The starting design was a 115-residue nanobody modelled against a bacterial ester cyclase.

Target sequence: MNIERLKQKMVEFETAINHANEALMQQLVDSQAPFYTPIATEPLYGAAGFLAVVHFLRSGFADVHWKLEEAVAEGNTVAVRWTCSGTHSGEFMGIPPTGKRFSICTMNFYRFNDQEQIVSDTAAEGMIGILRAIGAVS

Starting nanobody: QLQLVESGGGLVQAGGSMRLSCAASRNSAGYWMGWHRQAPGKQRELVAKIFFGLTTYADSVKGRFTISRDNTKNTVYLQMNSLKVEDTAVYYCAAEVFILRETYWGQGTQVTVSS

Modelled complex:
């Protein structure tokens, strides 16, 4: 029962990020929870932190979308595989719109508190993390 | 190149108010926009920054300064109230993009608070 509720929370989270729904996100995320993201060196916090990342992506990819592909839960943790997709329709990171599409796999571990709110989000870095560490990319 | 142009600096008496503006040469929505300041003999320090509703303030200015932005004008503002002599500095507009590990700077505007 608890793990099925947590998986249902991830379905609600999918809705919240795809609609940039602040009220729903505030219900789903602990307000003091730190999240480490590619857009800042310091952690971002709570619902506002998640939504800042969503709005950042929307500024370059107006149609950005996350599809929940699968979720696996144990204890207070849910591992999720997403497909994130979008069209490069706006200036992003100084790059003029190219009209090109992306569709990528992303993976996250979400940890929940006793109120079934997200308190941590650990994302896979993939090959880019290695390339950045050795200076092959910025 | 993203270019930043500050305006609004000058001389003001302690207790007074001043508003700084920083216009970006192109769409800046994806940047952390902010203000840093450098007093004589001191290192440049963050004053305030803003990114899609997230704001950060230095402890020394909390409650007195407010950062805001107008995305339609690609402009960020710093409203400075209850100014103190210690706020005297050159104020620099900055635009940061963490992924690129780059910071773009304006030329700075002098703020002088007289007693």
């Amino acid at each position: 029962m608890n793990i099925e509720r947590l998986k249902q929370k991830m379905v609600e989270f999918e809705t919240a990020i795809n609609h940039a729904n602040e009220a729903l996100m505030q219900q789903l995320v602990d307000s003091q929870a730190p999240f480490y993201t590619p857009i800042a060196t310091e952690p971002l916090y709570g619902a506002a932190g998640f939504l800042a990342v969503v709005h950042f992506l929307r500024s370059g990819f107006a149609d950005v979308h996350w599809k929940l592909e699968e979720a696996v839960a144990e204890g207070n943790t849910v591992a999720v595989r997403w497909t994130c997709s979008g069209t490069h329709s706006g200036e992003f990171m100084g790059i003029p719109p190219t009209g090109k599409r992306f569709s990528i796999c992303t993976m996250n571990f979400y940890r929940f508190n006793d109120q079934e709110q997200i308190v941590s989000d650990t994302a896979a870095e993939g090959m880019i993390g290695i390339l950045r560490a050795i200076g092959a990319v910025s | 190149q993203l270019q930043l142009v500050e305006s609004g600096g000058g001389l003001v008496q302690a207790g007074g108010s001043m508003r700084l503006s920083c216009a970006a040469s192109r769409n800046s929505a994806g940047y952390w926009m902010g203000w840093h300041r450098q007093a004589p003999g001191k290192q440049r320090e963050l004053v305030a920054k803003i990114f899609f509703g997230l704001t950060t303030y230095a402890d020394s200015v909390k409650g007195r300064f407010t950062i805001s932005r107008d995305n339609t004008k690609n402009t960020v503002y710093l409203q400075m109230n209850s100014l103190k002599v210690e706020d005297t500095a050159v104020y620099y507009c900055a635009a940061e993009v963490f992924i690129l590990r780059e910071t773009y700077w304006g030329q700075g505007t002098q703020v002088t608070v007289s007693s």

Residues are numbered sequentially along each chain, not by an antibody scheme. The binder's CDR2 laid Phe51, Phe52 and Leu54 against a helical patch around target Ala52 and Phe56, while CDR3 covered target loop residues Pro38 to Thr41 and Met93. Binder Trp32 hydrogen-bonded to the backbone of target Ile39, and binder Arg26 and Lys49 formed salt bridges with target Glu91 and Glu42, respectively. All structures and binding effects here were computed, not measured.

## Trial 1: Phe98Thr

Binder Phe98 lay along target Pro38 to Thr41. With Phe98Thr, the nanobody was predicted to bind about as tightly as the starting design. Threonine lost target Pro38 but hydrogen-bonded to the Ile39 backbone, perhaps offsetting the reduced packing. The mutation was not kept.

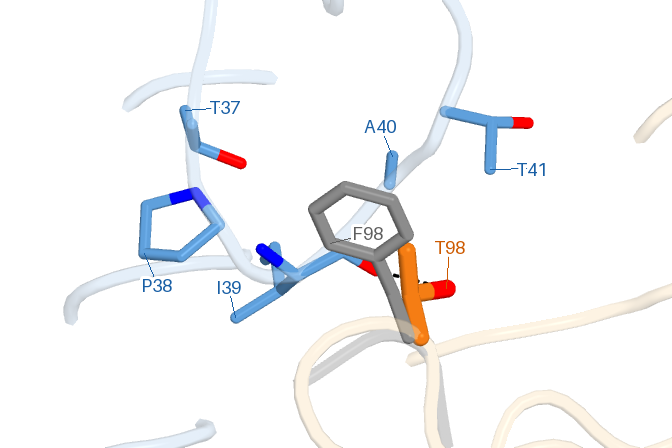
Phe98Thr, with the old side chain gray, the new one orange and target Thr37 to Thr41 blue. Throughout, dashed lines are the polar contacts of just the one model drawn; the text counts only contacts that most of the models share.

## Trial 2: Leu54Met

Binder Leu54 touched target Leu44, Ala48 and Ala52. The predicted effect of Leu54Met was a looser hold. No reliable pose emerged, but flexible methionine may have suited this hydrophobic patch less than a branched side chain.

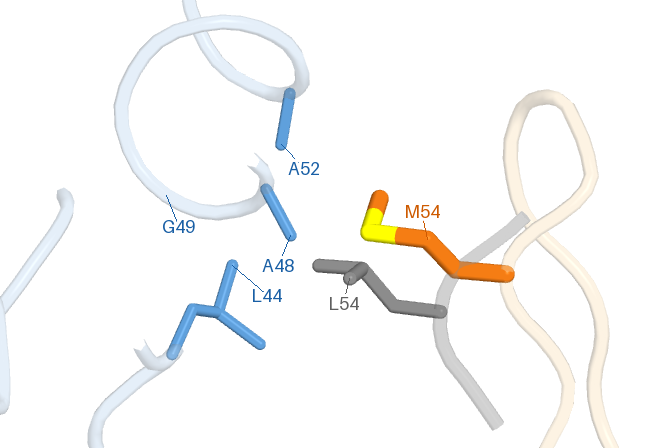
Leu54Met beside target Leu44, Ala48 and Ala52.

## Trial 3: Arg101Asp

Binder Arg101, in CDR3, had no stable target contact. For Arg101Asp, predicted binding was steady. Aspartate found no partner either, probably explaining why reversing the charge mattered little. Arginine stayed.

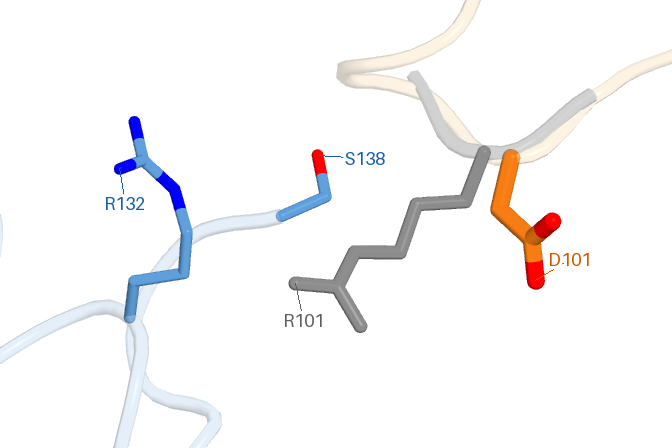
Arg101Asp with target Arg132 and Ser138.

## Trial 4: Leu54Ile

Leu54Ile shifted the branch of the side chain facing target Leu44, Ala48 and Ala52. The resulting binder was predicted to be about as tight as the starting design, which was retained. Isoleucine still reached target Leu44 and Ala52, apparently enough to stand in for leucine.

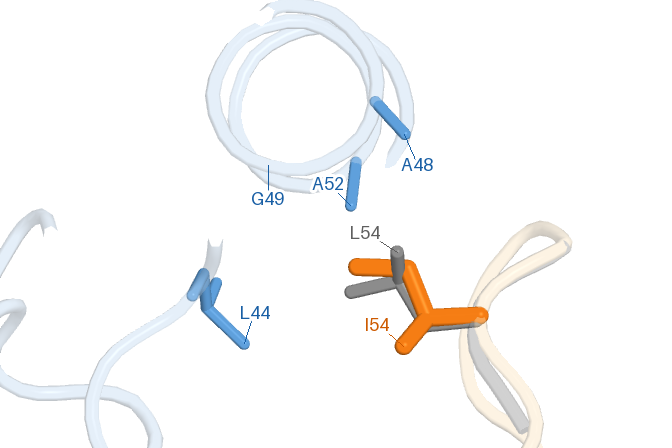
Leu54Ile beside target Leu44, Ala48 and Ala52.

## Trial 5: Phe52His and Leu100Asp

Binder Phe52 rested on target Ala52, His55 and Phe56, and binder Leu100 on target Met93. Together, Phe52His and Leu100Asp loosened the predicted hold. The variant could not be placed reliably. Both mutations made hydrophobic contact residues more polar, so either could have been responsible.

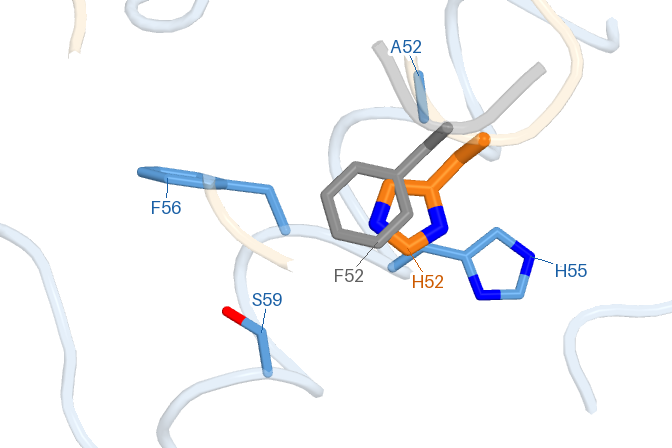
Phe52His beside target Ala52, His55 and Phe56.

## Trial 6: Phe52Leu

Phe52Leu replaced the ring lying against target Ala52, His55 and Phe56. Predicted binding was far lower. The pose was uncertain, but since leucine is also hydrophobic, the helix probably favored phenylalanine's broad, flat shape.

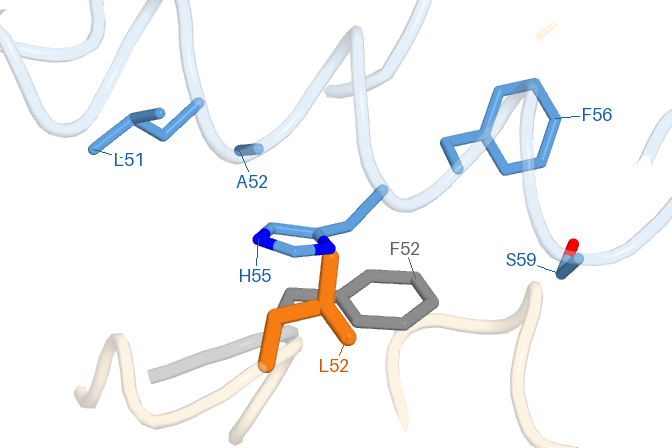
Phe52Leu beside target Ala52, His55 and Phe56.

## Trial 7: Gly30Trp and Phe52Lys

Binder Gly30, in CDR1, grazed target Phe56 and Ser59, on the helix covered by binder Phe52. Combining Gly30Trp and Phe52Lys gave a far looser predicted binder, with no dependable pose. Crowding by tryptophan, the exchange of a ring for a charge, or both could have contributed.

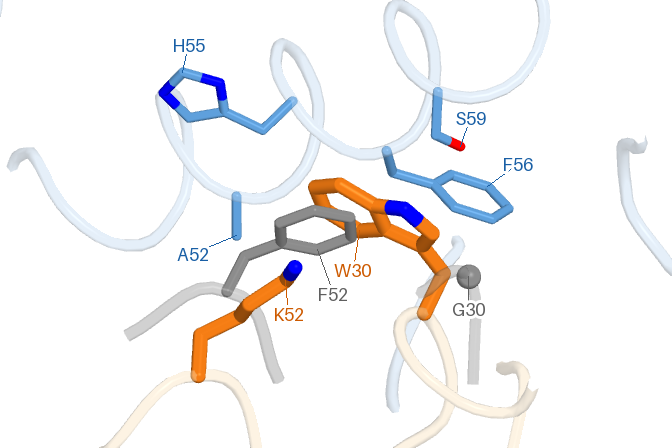
Gly30Trp and Phe52Lys with target Ala52, His55, Phe56 and Ser59.

## Trial 8: Phe98Leu

Phe98Leu removed the ring alongside target Pro38 to Thr41. The modelled hold was neither tighter nor looser, and the mutation was set aside. Leucine kept target Ile39, Ala40 and Thr41, suggesting that this loop did not need an aromatic partner here.

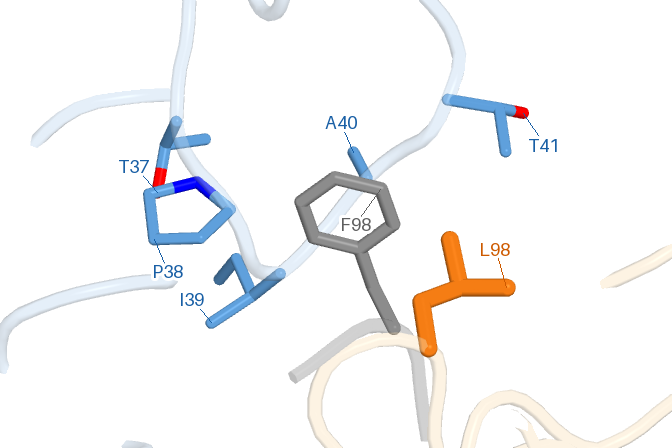
Phe98Leu beside target Thr37 to Thr41.

## Trial 9: Gly30Met and Leu54Val

Binder Gly30 skimmed target Phe56 and Ser59, while binder Leu54 met target Leu44, Ala48 and Ala52. For Gly30Met with Leu54Val, computed binding was lower. No trustworthy pose resulted, and the effects of enlarging one residue and shortening the other could not be separated.

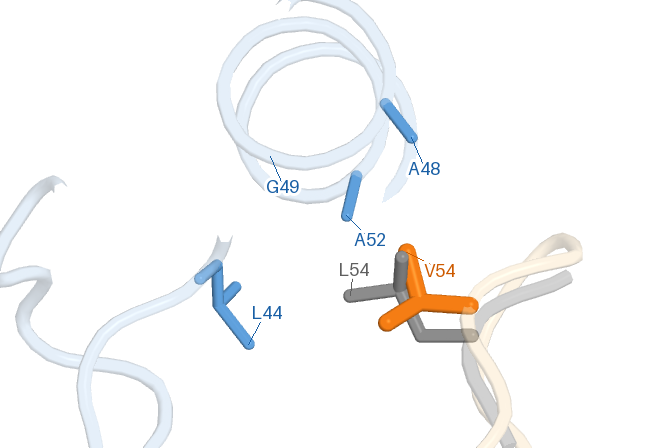
Leu54Val beside target Leu44, Ala48 and Ala52.

## Trial 10: Gly30Val

Gly30Val added a side chain where glycine had only brushed target Phe56 and Ser59. The variant was predicted to bind more loosely than the starting design, still the best design so far. Its placement was uncertain, but the position may have needed glycine's small size or backbone freedom.

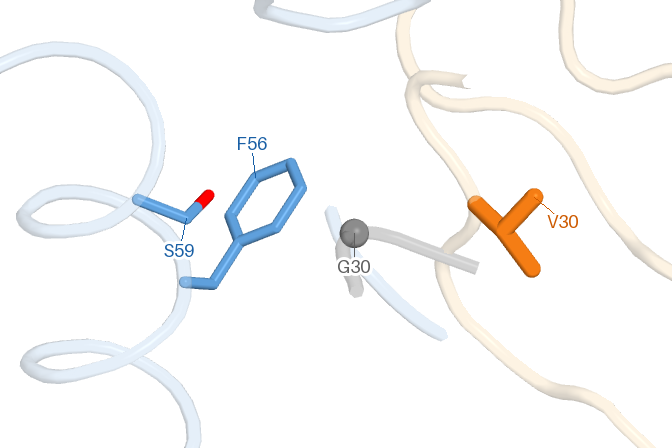
Gly30Val laid onto the earlier design's pose, with target Phe56 and Ser59.

## Trial 11: Phe98Pro

Phe98Pro put proline in place of the aromatic ring along target Pro38 to Thr41. The predicted hold became far tighter, making this the best design so far. Proline touched target Ile39 and Phe56, binder Ile99 traded target Phe56 for Ile39, and binder Arg101 reached target Thr41. Unlike threonine or leucine, proline locks part of the backbone, which may have settled CDR3 into a better-fitting shape.

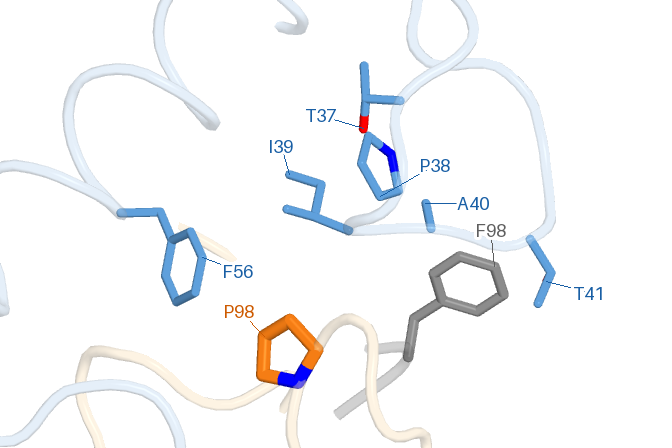
Phe98Pro with target Thr37 to Thr41 and Phe56.

## Trial 12: Phe51Ser and Arg101Glu

Binder Phe51 contacted target Ile39, Ala52 and Phe56, and binder Arg101 now hydrogen-bonded to the backbone of target Pro38 and Ala40. For Phe51Ser with Arg101Glu, predicted binding was far lower. The pose was unresolved. Serine lacks the ring and glutamate's side chain cannot donate those bonds, so either loss could have mattered.

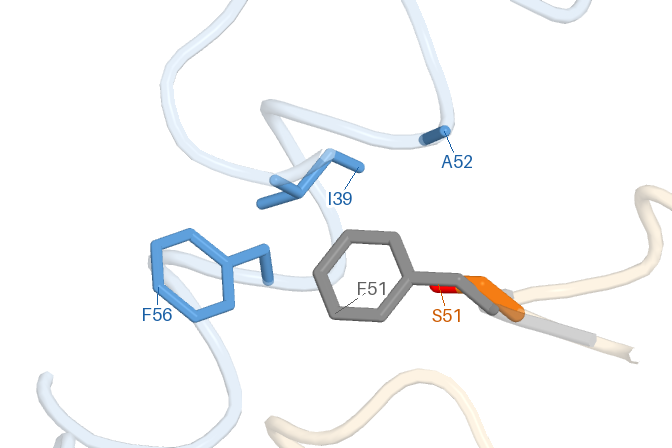
Phe51Ser beside target Ile39, Ala52 and Phe56.

## Trial 13: Gly30Phe and Leu54Asp

Gly30Phe added bulk near target Phe56 and Ser59, and Leu54Asp put a charge at the position touching target Leu44, Ala48 and Ala52. The result was a far looser predicted binder than the best design so far. No clear pose emerged; crowding and a charge against a nonpolar surface were both plausible causes.

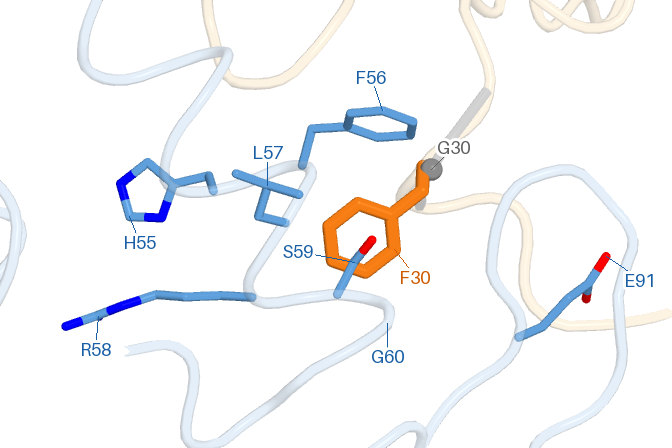
Gly30Phe laid onto the earlier design's pose, with target His55 to Gly60 and Glu91.

## Trial 14: Val97Leu

Binder Val97, in CDR3, leaned on target Met93. Val97Leu tightened the predicted hold and was carried forward with Pro98. Leucine kept that contact, and its extra length may have adjusted the loop's seating: binder Pro98 also reached target Met93, and binder Ile99 gained a backbone hydrogen bond with target Pro38. Some packing elsewhere was lost, including binder Trp32 against target Leu44.

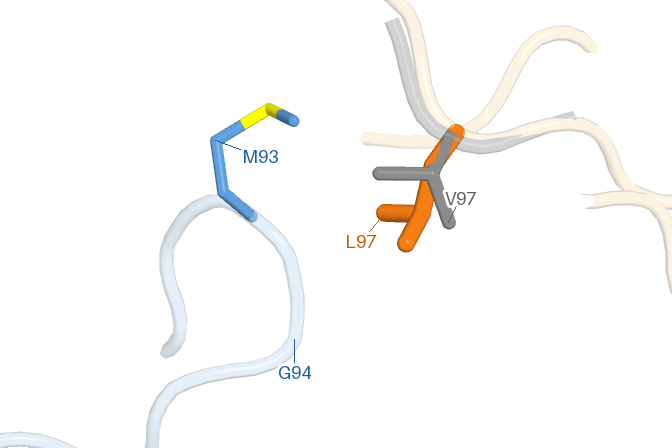
Val97Leu beside target Met93 and Gly94.

## Trial 15: Tyr31Phe and Ile99Leu

Binder Tyr31, in CDR1, hydrogen-bonded to target Glu91, while binder Ile99 touched target Pro38 and Met93. For Tyr31Phe with Ile99Leu, predicted binding was lower. Phenylalanine, lacking the hydroxyl, lost its partner, and leucine kept the packing but not the backbone bond to target Pro38. Either missing bond could have explained the drop.

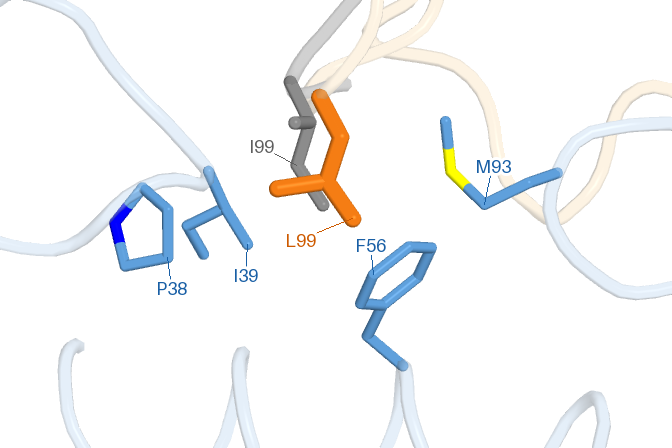
Ile99Leu with target Pro38, Ile39, Phe56 and Met93.

## Trial 16: Phe52Tyr

Binder Phe52 now covered target Ala52, His55, Phe56 and Ser59. Phe52Tyr gave a looser predicted binder than the best design so far. Tyrosine stayed on the helix and hydrogen-bonded to target Ser59, but binder Ile99 lost its backbone bond to target Pro38. The new bond may not have repaid that loss or the cost of removing water from the hydroxyl.

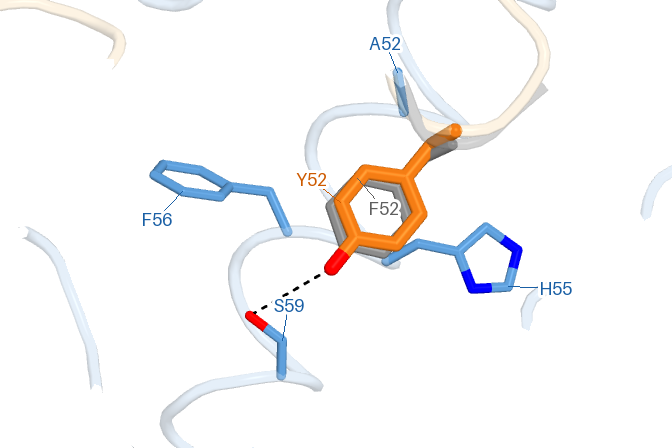
Phe52Tyr beside target Ala52, His55, Phe56 and Ser59.

## Trial 17: Arg26Leu and Phe51Gln

Binder Arg26, in CDR1, paired with target Glu91, and binder Phe51 sat against target Ile39 and Phe56. Arg26Leu with Phe51Gln left the predicted hold far looser. The complex could not be modelled with confidence, but removing the salt bridge, the ring or both was a likely cause.

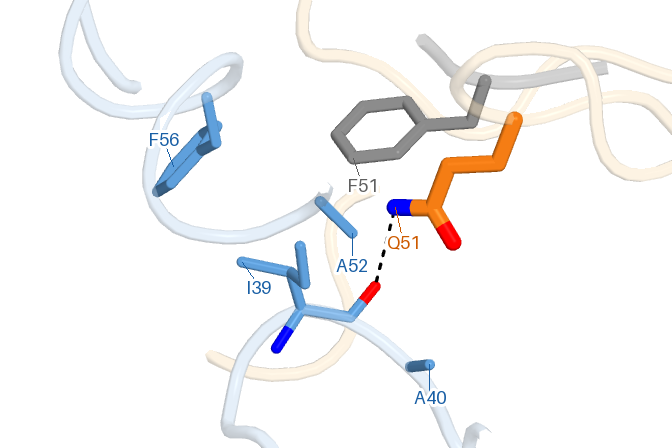
Phe51Gln with target Ile39, Ala40, Ala52 and Phe56.

## Trial 18: Leu54Val and Leu100Ile

Binder Leu54 touched target Leu44, Ala48 and Ala52, and binder Leu100 touched target Met93. For Leu54Val with Leu100Ile, predicted binding was higher, and both were kept. Valine gave up target Ala52 and isoleucine stayed on target Met93, so the contacts did not explain the gain. Neither mutation was tried alone.

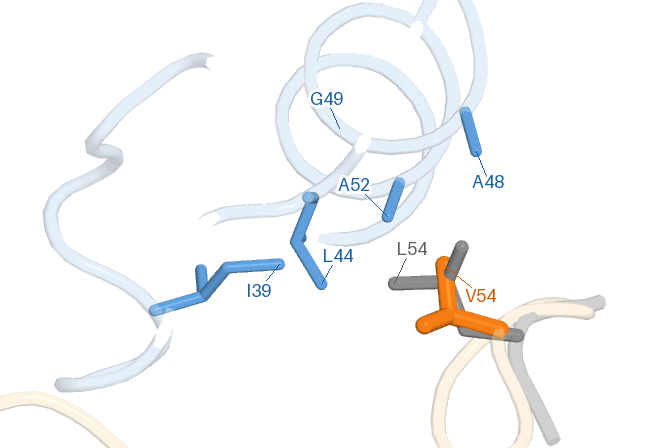
Leu54Val with target Ile39, Leu44, Ala48 and Ala52.

## What the predictions favored

The best design overall carried Leu54Val, Val97Leu, Phe98Pro and Leu100Ile. It had a confidently modelled interface and was predicted to bind far more tightly than the start.

Final nanobody: QLQLVESGGGLVQAGGSMRLSCAASRNSAGYWMGWHRQAPGKQRELVAKIFFGVTTYADSVKGRFTISRDNTKNTVYLQMNSLKVEDTAVYYCAAELPIIRETYWGQGTQVTVSS

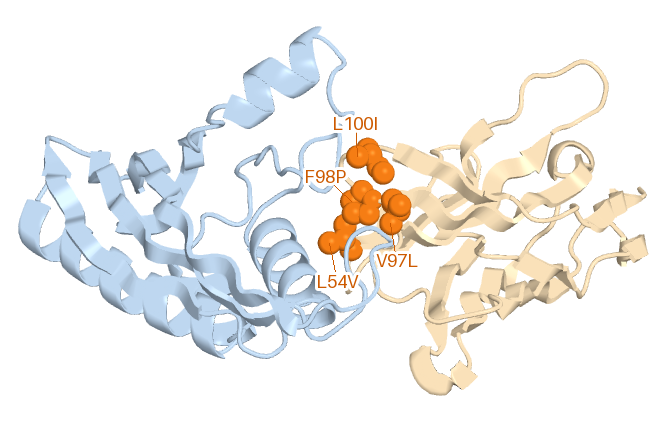
The final complex, with the target pale blue, the binder pale orange and the mutated side chains as orange spheres.

The predictions favored a hydrophobic center: phenylalanines at binder positions 51 and 52 against target Phe56 and its surroundings, proline at binder position 98 against target Ile39, Phe56 and Met93, and branched nonpolar side chains at binder positions 97, 99 and 100 around target Met93. Binder position 54 suited a branched nonpolar residue facing target Leu44. Polar contacts persisted alongside, with binder Arg26 and Tyr31 meeting target Glu91, binder Lys49 meeting target Glu42, and binder Trp32 bonding to the backbone of target Ile39.

Within the binder, the predictions argued against enlarging Gly30, replacing Phe52 even with tyrosine, or placing methionine at 54. Polar replacements at 51, 54 and 100 also looked unfavorable, though each was tried only alongside another mutation.